An antibody Fv against zebrafish thioredoxin domain-containing protein 17

The target was thioredoxin domain-containing protein 17 from the zebrafish, Danio rerio.

Target sequence: MSKYEEVAVHGYEEFCKAVSDRKGKEIFAYFSGDKDEHGKSWCPDCVKAEPVVRAELPHLPEGTVFIYCQVGDRPYWKDSNNDFKKTLKLTGVPTLLRYGTPQKLVEEECFKADLVRMMFTED

Starting Fv: VH: QVQLQESGPGLVKPSQTLSLTCSFSGFSLNTGSVGVGWIRQPSGKGLEWLAHILHNDLKVYNPSLKSRLTISKDTSKNQVSLKITSVTAADTAVYFCARLTSSTGKGDSWGQGTLVTVSS VL: DIQMTQSTSSLSASVGDRVTITCRASQSILFLLNWYQQKPGKAVKLLIYWLDILESGVPSRFSGSGSGTDYTLTISSLQQEDFATYFCQQNNFEEATFGQGTKLEIK

The predicted pose of the binder on its target:
């Protein structure tokens, strides 16, 4: 039985909707480069990080939300003015963050299981 | 019950370093997605965020003041400290510390504030 | 950096009035907007977080609303104890920014 709610979204607008629908909840958000038709992200670090992050999801506190967000294709992500970089101040993918706080793991930090577990278990 | 209290020197001469301490009780800065922030208010003016520090020692500074600010914590003493170097009269203000909580970035408990005057 | 603007610095109203205080962000802030009340000699008090959620113990006459860049705090029936300065505040994940404040004076 899952203790947390998982929501998968694609792109900035769907991300905003998912957050809007869950106001006031504890939200962890994971941002990854889009997967191709074979399910592989264009982002090598995202490919490495996803199994690590998913292995730690059972440690999420009860009642939290985990948003899995595909940010877009590589050209979109490399645009320094994309909505994720402007609004959420993201600097790289993958990023795992606690929404509404400066607490985040970026790129290679996301495939360090101890760091991911620490982020999920602080409550 | 969450409580925070600021302490500082009251009076500081220009060009010196201002040192402030936030002592808190009712929560711990070594667990949870909790932080402590510093905010100041010059007389008759608005609130200005200065810096905050999280339980995991992540530090965030106001970019316009970053070169002059140092924030640190002593988790065993339930204290957070802020230093501001090279003070001027513009640093005269009431200084507050506040607890910041996770998913909303809200300052849900504030100290009463301590006045610091920079005077030649 | 995101700037928060409270265009009205001072507002006068009578007990029982409906009062609206506005705050504008320089860009979208994705609902991470808080409202604070400051009274002379008192600790700053959180009223509303995440746009429209009342903090525990805050009277129901306070409400928040808005979207995109435009946000409001509403007091539906002003009470004598609501004389204070009100600040909006946003959190962009790496810094917090306050509006300049709106002083509410009771006639």
């Amino acid at each position: 039985m899952s203790k947390y709610e998982e929501v998968a979204v694609h792109g900035y607008e769907e991300f905003c909707k998912a957050v809007s629908d869950r106001k006031g909840k504890e939200i962890f958000a994971y941002f990854s480069g889009d997967k191709d038709e074979h399910g592989k992200s264009w982002c090598p670090d995202c490919v490495k990080a996803e199994p690590v992050v998913r292995a730690e999801l059972p440690h999420l506190p009860e009642g939290t939300v985990f948003i899995y967000c595909q940010v877009g294709d590589r050209p979109y992500w490399k645009d320094s003015n994309n909505d994720f970089k402007k609004t959420l101040k993201l600097t790289g993918v993958p990023t795992l963050l606690r929404y509404g706080t400066p607490q985040k793991l970026v790129e290679e930090e996301c495939f360090k299981a101890d760091l991911v577990r620490m982020m999920f278990t602080e409550d | 019950q969450v409580q925070l209290q600021e302490s500082g020197p009251g009076l500081v001469k220009p060009s010196q370093t201002l040192s402030l301490t936030c002592s808190f009780s009712g929560f711990s800065l070594n667990t949870g997605s909790v932080g402590v922030g510093w905010i100041r208010q010059p007389s008759g003016k608005g609130l200005e965020w200065l810096a905050h520090i999280l339980h995991n020692d992540l530090k965030v500074y106001n970019p316009s003041l970053k070169s002059r600010l140092t924030i640190s914590k002593d988790t065993s003493k339930n204290q957070v400290s802020l230093k501001i170097t090279s003070v001027t009269a513009a640093d005269t203000a009431v200084y507050f510390c506040a607890r910041l909580t996770s998913s909303t970035g809200k300052g849900d408990s504030w100290g009463q504030g301590t006045l610091v005057t920079v005077s030649s | 950096d995101i700037q928060m603007t409270q265009s009205t610095s001072s507002l006068s109203a009578s007990v029982g009035d409906r009062v609206t205080i506005t705050c504008r962000a320089s860009q979208s802030i994705l609902f991470l907007l808080n409202w604070y009340q400051q009274k002379p000699g008192k600790a700053v008090k959180l009223l509303i977080y995440w746009l429209d959620i009342l903090e525990s113990g805050v009277p129901s006459r306070f409400s928040g609303s808005g979207s995109g860049t435009d946000y409001t705090l509403t007091i539906s029936s002003l009470q004598q104890e609501d004389f204070a300065t009100y600040f909006c505040q946003q959190n962009n994940f790496e810094e917090a920014t306050f509006g300049q404040g709106t002083k509410l004076e009771i006639k």

The site combined helical residues, among them C16, V19, S20, T87 and L88, with strand residues I27, R98 and K104. Loops supplied K23 to E26, K89, Y99 to Q103, and the acidic chain end, E122 and D123. In the starting design, VL lay across the helices and the loops around K23 and Y99, while VH faced R98, P102, Q103 and E122.

Binder residues are marked VH or VL, and unmarked residues belong to the target. Numbering is sequential along each chain and follows no antibody scheme. Each step applied one or more swaps to the reference, the best design up to that point, and was judged against it. All structures and binding outcomes here were computed, and none was measured.

1. VH L58->Q gave a poorer predicted binder. The leucine, in CDR-H2, had rested against P102 and Q103, whereas the glutamine variant could not be placed reliably on the target. A proline ring offers a nonpolar surface, which a polar amide probably suited less well. The leucine was retained.

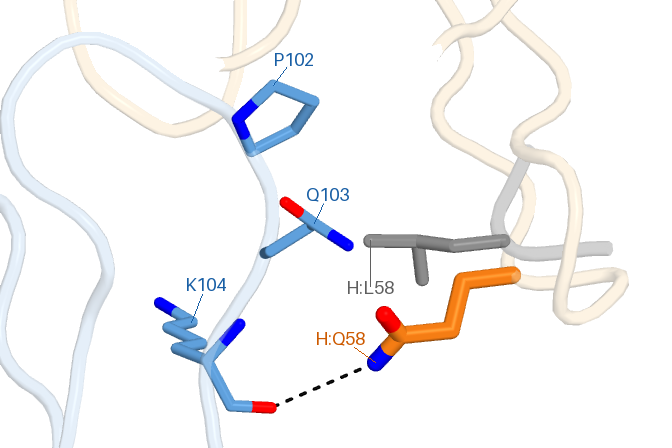
VH L58->Q beside target P102, Q103 and K104, with the old side chain gray, the new one orange and target residues blue. In every panel, a dashed line is a polar contact in that particular model; a bond that most other predictions lack is treated as absent in the text.

2. With VH S103->Y / VH G105->H / VL D52->Y, predicted binding was weaker. VH S103 had only brushed the loops around K25 and G100, VH G105 had grazed G100, and VL D52 had formed a salt bridge with K23. No trustworthy arrangement of the new complex emerged. Crowding by the larger rings or loss of the charge pair could have been responsible, but the effects were not separable. The reference stood.

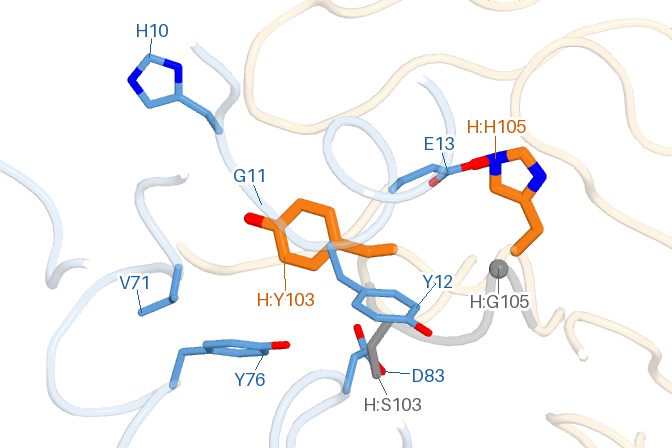
VH S103->Y / VH G105->H, with the old binder superimposed on the new pose and target H10 to E13, V71, Y76 and D83 drawn.

3. VH L54->Y made a better predicted binder, which became the reference. Leucine had touched Q103 alone, while tyrosine lay against both Q103 and P102. Aromatic rings often sit well on proline, so broader coverage of this loop was a plausible source of the gain.

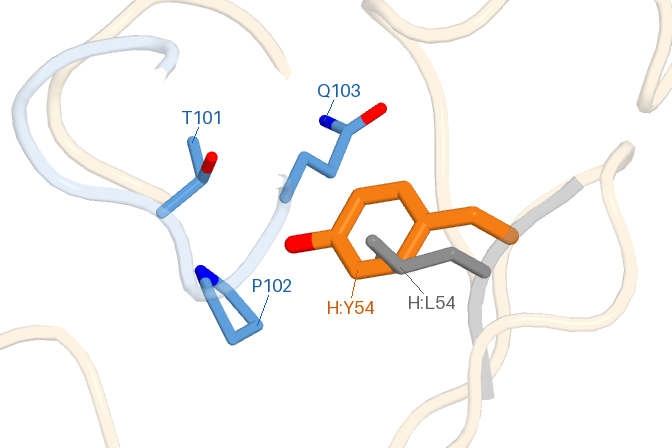
VH L54->Y with target T101, P102 and Q103.

4. Predicted binding was far weaker after VL W50->F. The tryptophan, in CDR-H2's counterpart CDR-L2, had spanned V19, K23, G24, I27 and Y99, bridging separate segments of the target. With phenylalanine, the position of the Fv became uncertain. Aromatic character alone was apparently insufficient, and the larger indole was probably needed to cover this surface. Tryptophan stayed.

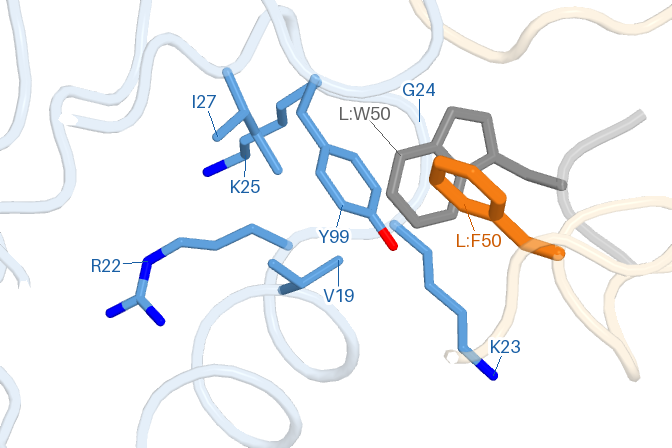
VL W50->F among target V19, K23, G24, I27 and Y99.

5. VH N30->Y left predicted binding about the same and was not adopted. The asparagine had leaned on D123, but tyrosine found no consistent partner. Elsewhere, VH G32 gained a main-chain hydrogen bond with E122, while VL L30 lost contact with T87 and L88, and VL L32 with G100. These shifts brought no clear net benefit.

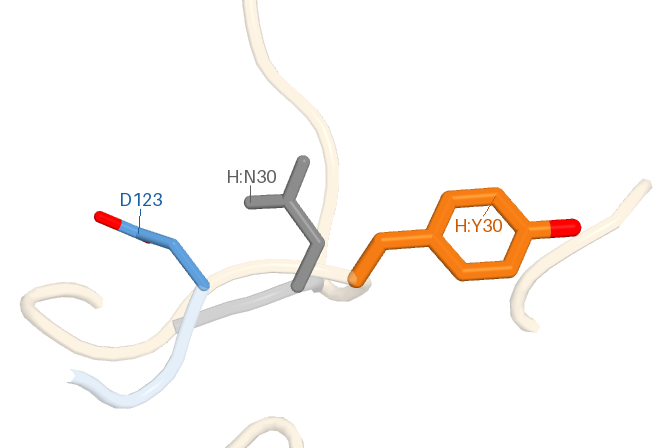
VH N30->Y with target D123.

6. The combination VH S102->A / VL F31->H / VL L51->D was a slightly better predicted binder and was carried forward. At VH 102, alanine kept the serine's faint contact with T101 but not that with E26. At VL 31, phenylalanine had covered V19 and S20, whereas histidine met S20 and K23. VL L51 had hardly reached K23, but aspartate formed a salt bridge with it. Another carboxylate by this lysine made chemical sense, although no single swap could be credited.

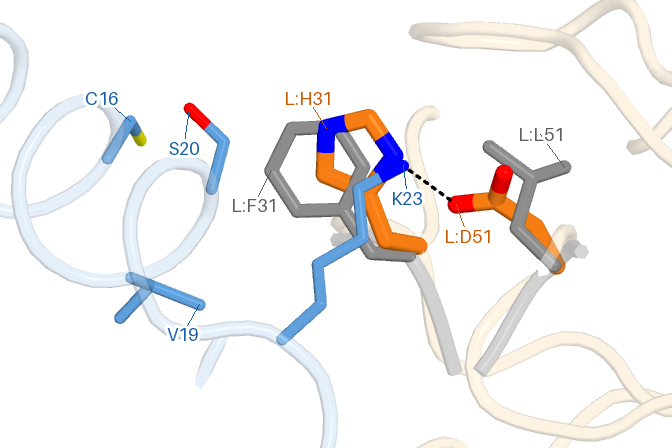
VL F31->H / VL L51->D with target C16, V19, S20 and K23.

7. VL N92->F weakened predicted binding and was set aside. The asparagine, in CDR-L3, had skimmed T87 and K89, and phenylalanine settled onto T87 and L88. New contacts appeared elsewhere, including a hydrogen bond from VH S33 to E122, but VL L30 lost T87, VL W50 lost V19 and VH Y54 lost Q103. The ring may have gained its place at the expense of existing packing.

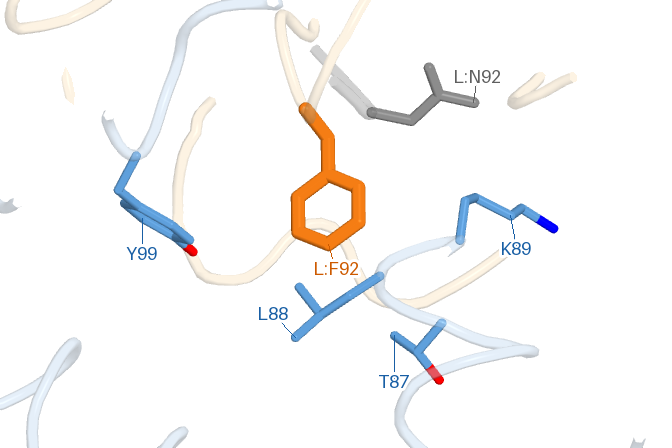
VL N92->F beside target T87, L88, K89 and Y99.

8. VH G32->H / VH S33->D / VH H55->Y produced a poorer predicted binder, leaving the reference unchanged. At VH 32, glycine's main-chain hydrogen bond with E122 gave way to a histidine that touched E122 and hydrogen-bonded to E26. At VH 33, a hydrogen bond to R98 became a salt bridge, but the aspartate also sat near the like charge of E26. VH Y55 preserved the histidine's hydrogen bond and packing with E122. Despite some new contacts elsewhere, VH Y54 came away from P102 and Q103, and VL W50 from I27. Repulsion or lost packing may have outweighed the additions, though no swap was isolated.

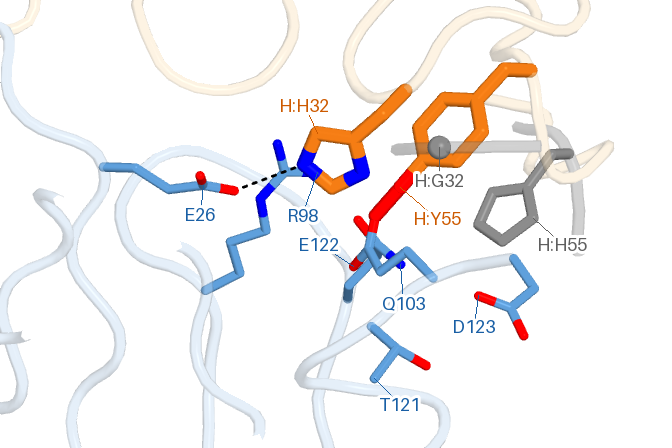
VH G32->H / VH H55->Y with target E26, R98, Q103 and T121 to D123.

9. Predicted binding was slightly stronger with VH A102->S, and this variant became the reference. The restored serine lightly touched E26 as well as T101, while VH Y54 lost contact with Q103. These contacts did little to explain the gain. The reversal did suggest that the benefit in step 6 had come from one or both VL swaps.

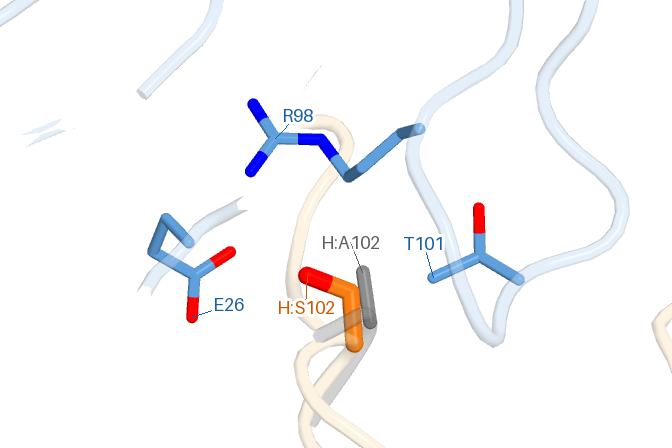
VH A102->S near target E26, R98 and T101.

10. VL Q27->E made no appreciable difference to predicted binding, so glutamine remained. A hydrogen bond to the backbone of K86 was exchanged for a salt bridge with K89. Meanwhile VH S33 gained a hydrogen bond to R98, VH H55 gained one to D123, and VH N56 switched from Q103 to the D123 backbone. The old and new polar contacts were perhaps of similar worth.

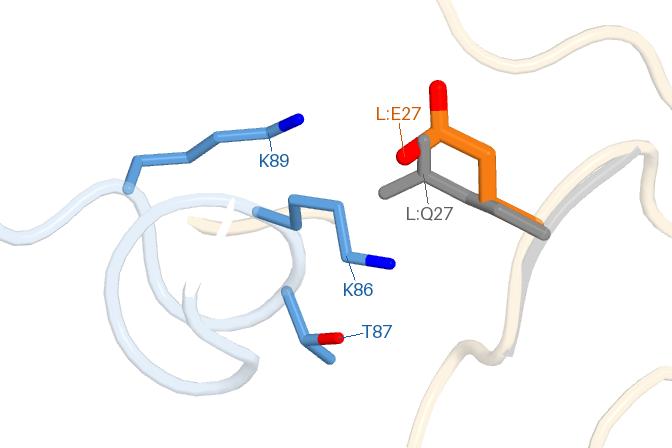
VL Q27->E with target K86, T87 and K89.

11. VH N30->K / VL D52->W / VL F93->Q yielded a far poorer predicted binder and was discarded. VH N30 had only grazed E122, but VL D52 had paired with K23, and VL F93 had nestled against L88, Y99, G100 and T101. The variant had no dependable binding geometry. Removing the salt bridge and the aromatic contact seemed the likeliest cause, with the share of each swap unknown.

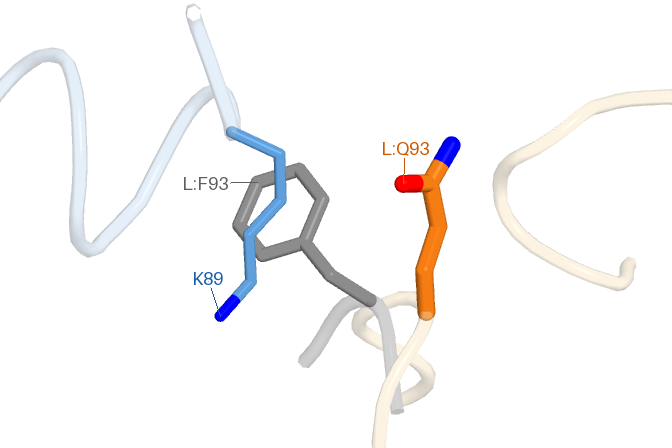
VL F93->Q and target K89, with the old binder superimposed on the new pose.

12. VL N92->F, tried on the reference from step 9, gave weaker predicted binding and was not kept. A marginal contact with K89 was replaced by packing against T87 and L88, and VH T31 picked up contacts with E122. However, neighbouring VL F93 lost L88, and the hydrogen bonds from VL H31 to S20 and VH N56 to Q103 disappeared. Once more, the ring seemed to trade one set of contacts for another.

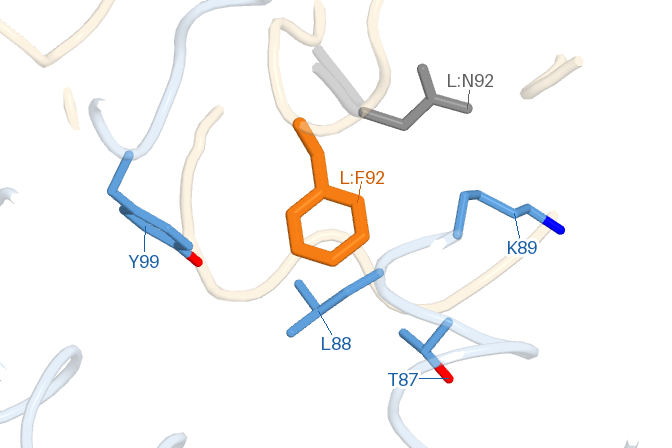
VL N92->F with target T87 to K89 and Y99.

13. After VH L58->I, predicted binding was essentially unchanged, as was the reference. Isoleucine covered P102 and Q103 just as leucine had. VH N56 moved its hydrogen bond from Q103 to E122, and VL H31 lost its bond to S20. Taken with step 1, this suggested that nonpolar character mattered more here than the exact branching.

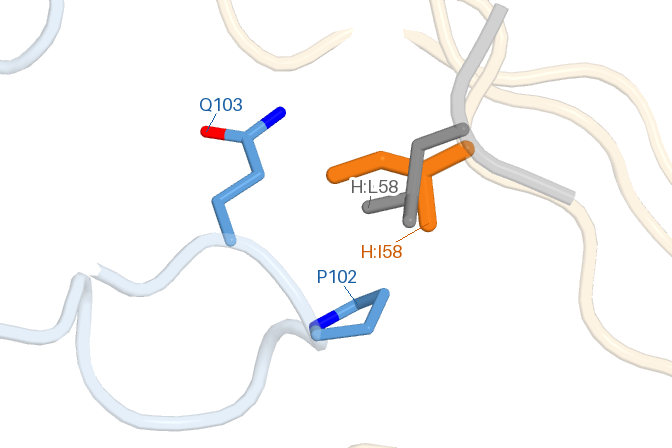
VH L58->I beside target P102 and Q103.

14. VH S33->V strengthened predicted binding and gave a new reference. Serine had by then made only a glancing contact with R98, whereas valine rested against it. The hydrogen bond from VL H31 to S20 was lost. Arginine has a hydrocarbon stretch beneath its charged tip, and valine may have used that surface without bringing a negative charge near E26, as aspartate had in step 8.

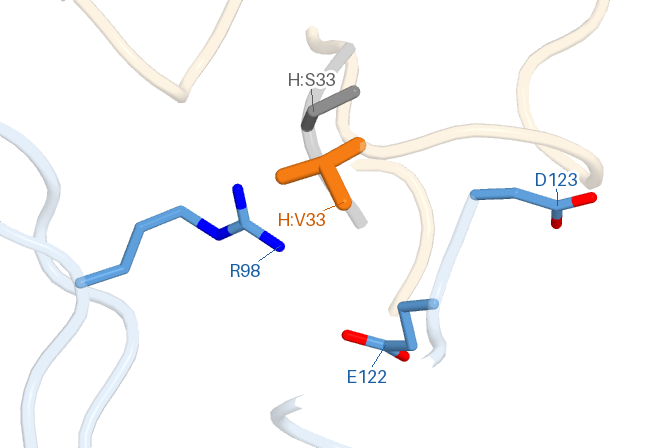
VH S33->V with target R98, E122 and D123.

15. On the reference containing VH V33, VL N92->F left predicted binding about level and was not carried forward. The asparagine had lain against K89, and phenylalanine again took up T87 and L88. VH S103 gained contact with R98, and VL Q27 hydrogen-bonded to K89 and the T87 backbone. In return, VL L30 lost its packing with Y99, VL I53 left K23, and VL N91 lost its hydrogen bond to G100. The contacts did not reveal why the exchange was neutral this time.

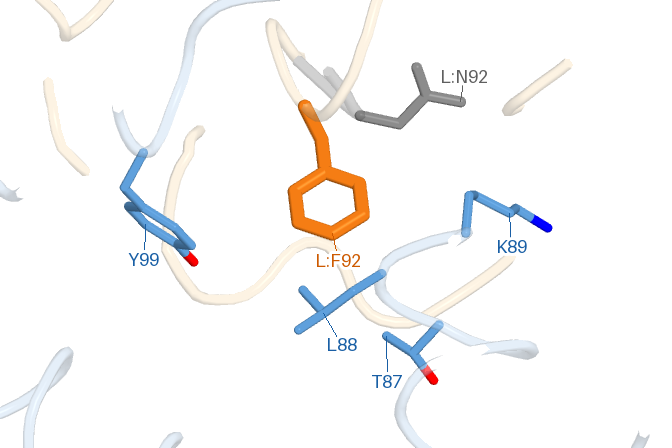
VL N92->F alongside target T87, L88, K89 and Y99.

The best design overall came from step 14 and carried VH S33->V / VH L54->Y / VL F31->H / VL L51->D. It was a far better predicted binder than the starting Fv, although confidence in its modelled interface was only moderate.

Final Fv: VH: QVQLQESGPGLVKPSQTLSLTCSFSGFSLNTGVVGVGWIRQPSGKGLEWLAHIYHNDLKVYNPSLKSRLTISKDTSKNQVSLKITSVTAADTAVYFCARLTSSTGKGDSWGQGTLVTVSS VL: DIQMTQSTSSLSASVGDRVTITCRASQSILHLLNWYQQKPGKAVKLLIYWDDILESGVPSRFSGSGSGTDYTLTISSLQQEDFATYFCQQNNFEEATFGQGTKLEIK

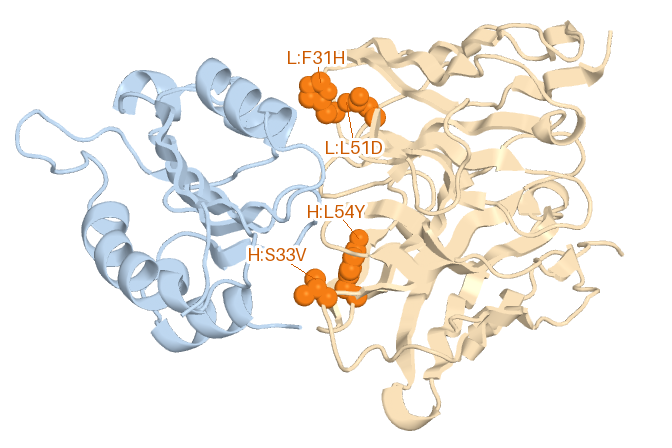
The whole final complex, with the target pale blue, the binder pale orange and side chains that differ from the start as orange spheres.

For this target, the predictions favored a nonpolar core around Y99. VL W50 reached from there to V19 and I27, VL F93 covered L88 and Y99 to T101, and the untested VL L30 and VL L32 added further packing. The case for a large indole at VL 50 was direct, while that for an aromatic at VL 93 rested on combined swaps. So did the case for acidic side chains at VL 51 and VL 52, facing K23.

On VH, the predictions favored a small nonpolar valine at VH 33 against R98, with tyrosine at VH 54 and leucine or isoleucine at VH 58 over P102. They argued against a smaller ring at VL 50, a polar amide at VH 58 and, less certainly, bulky residues at VH 103 and VH 105 or an acid beside E26. Phenylalanine at VL 92 never helped, apparently because its new contacts came at the cost of those already in place.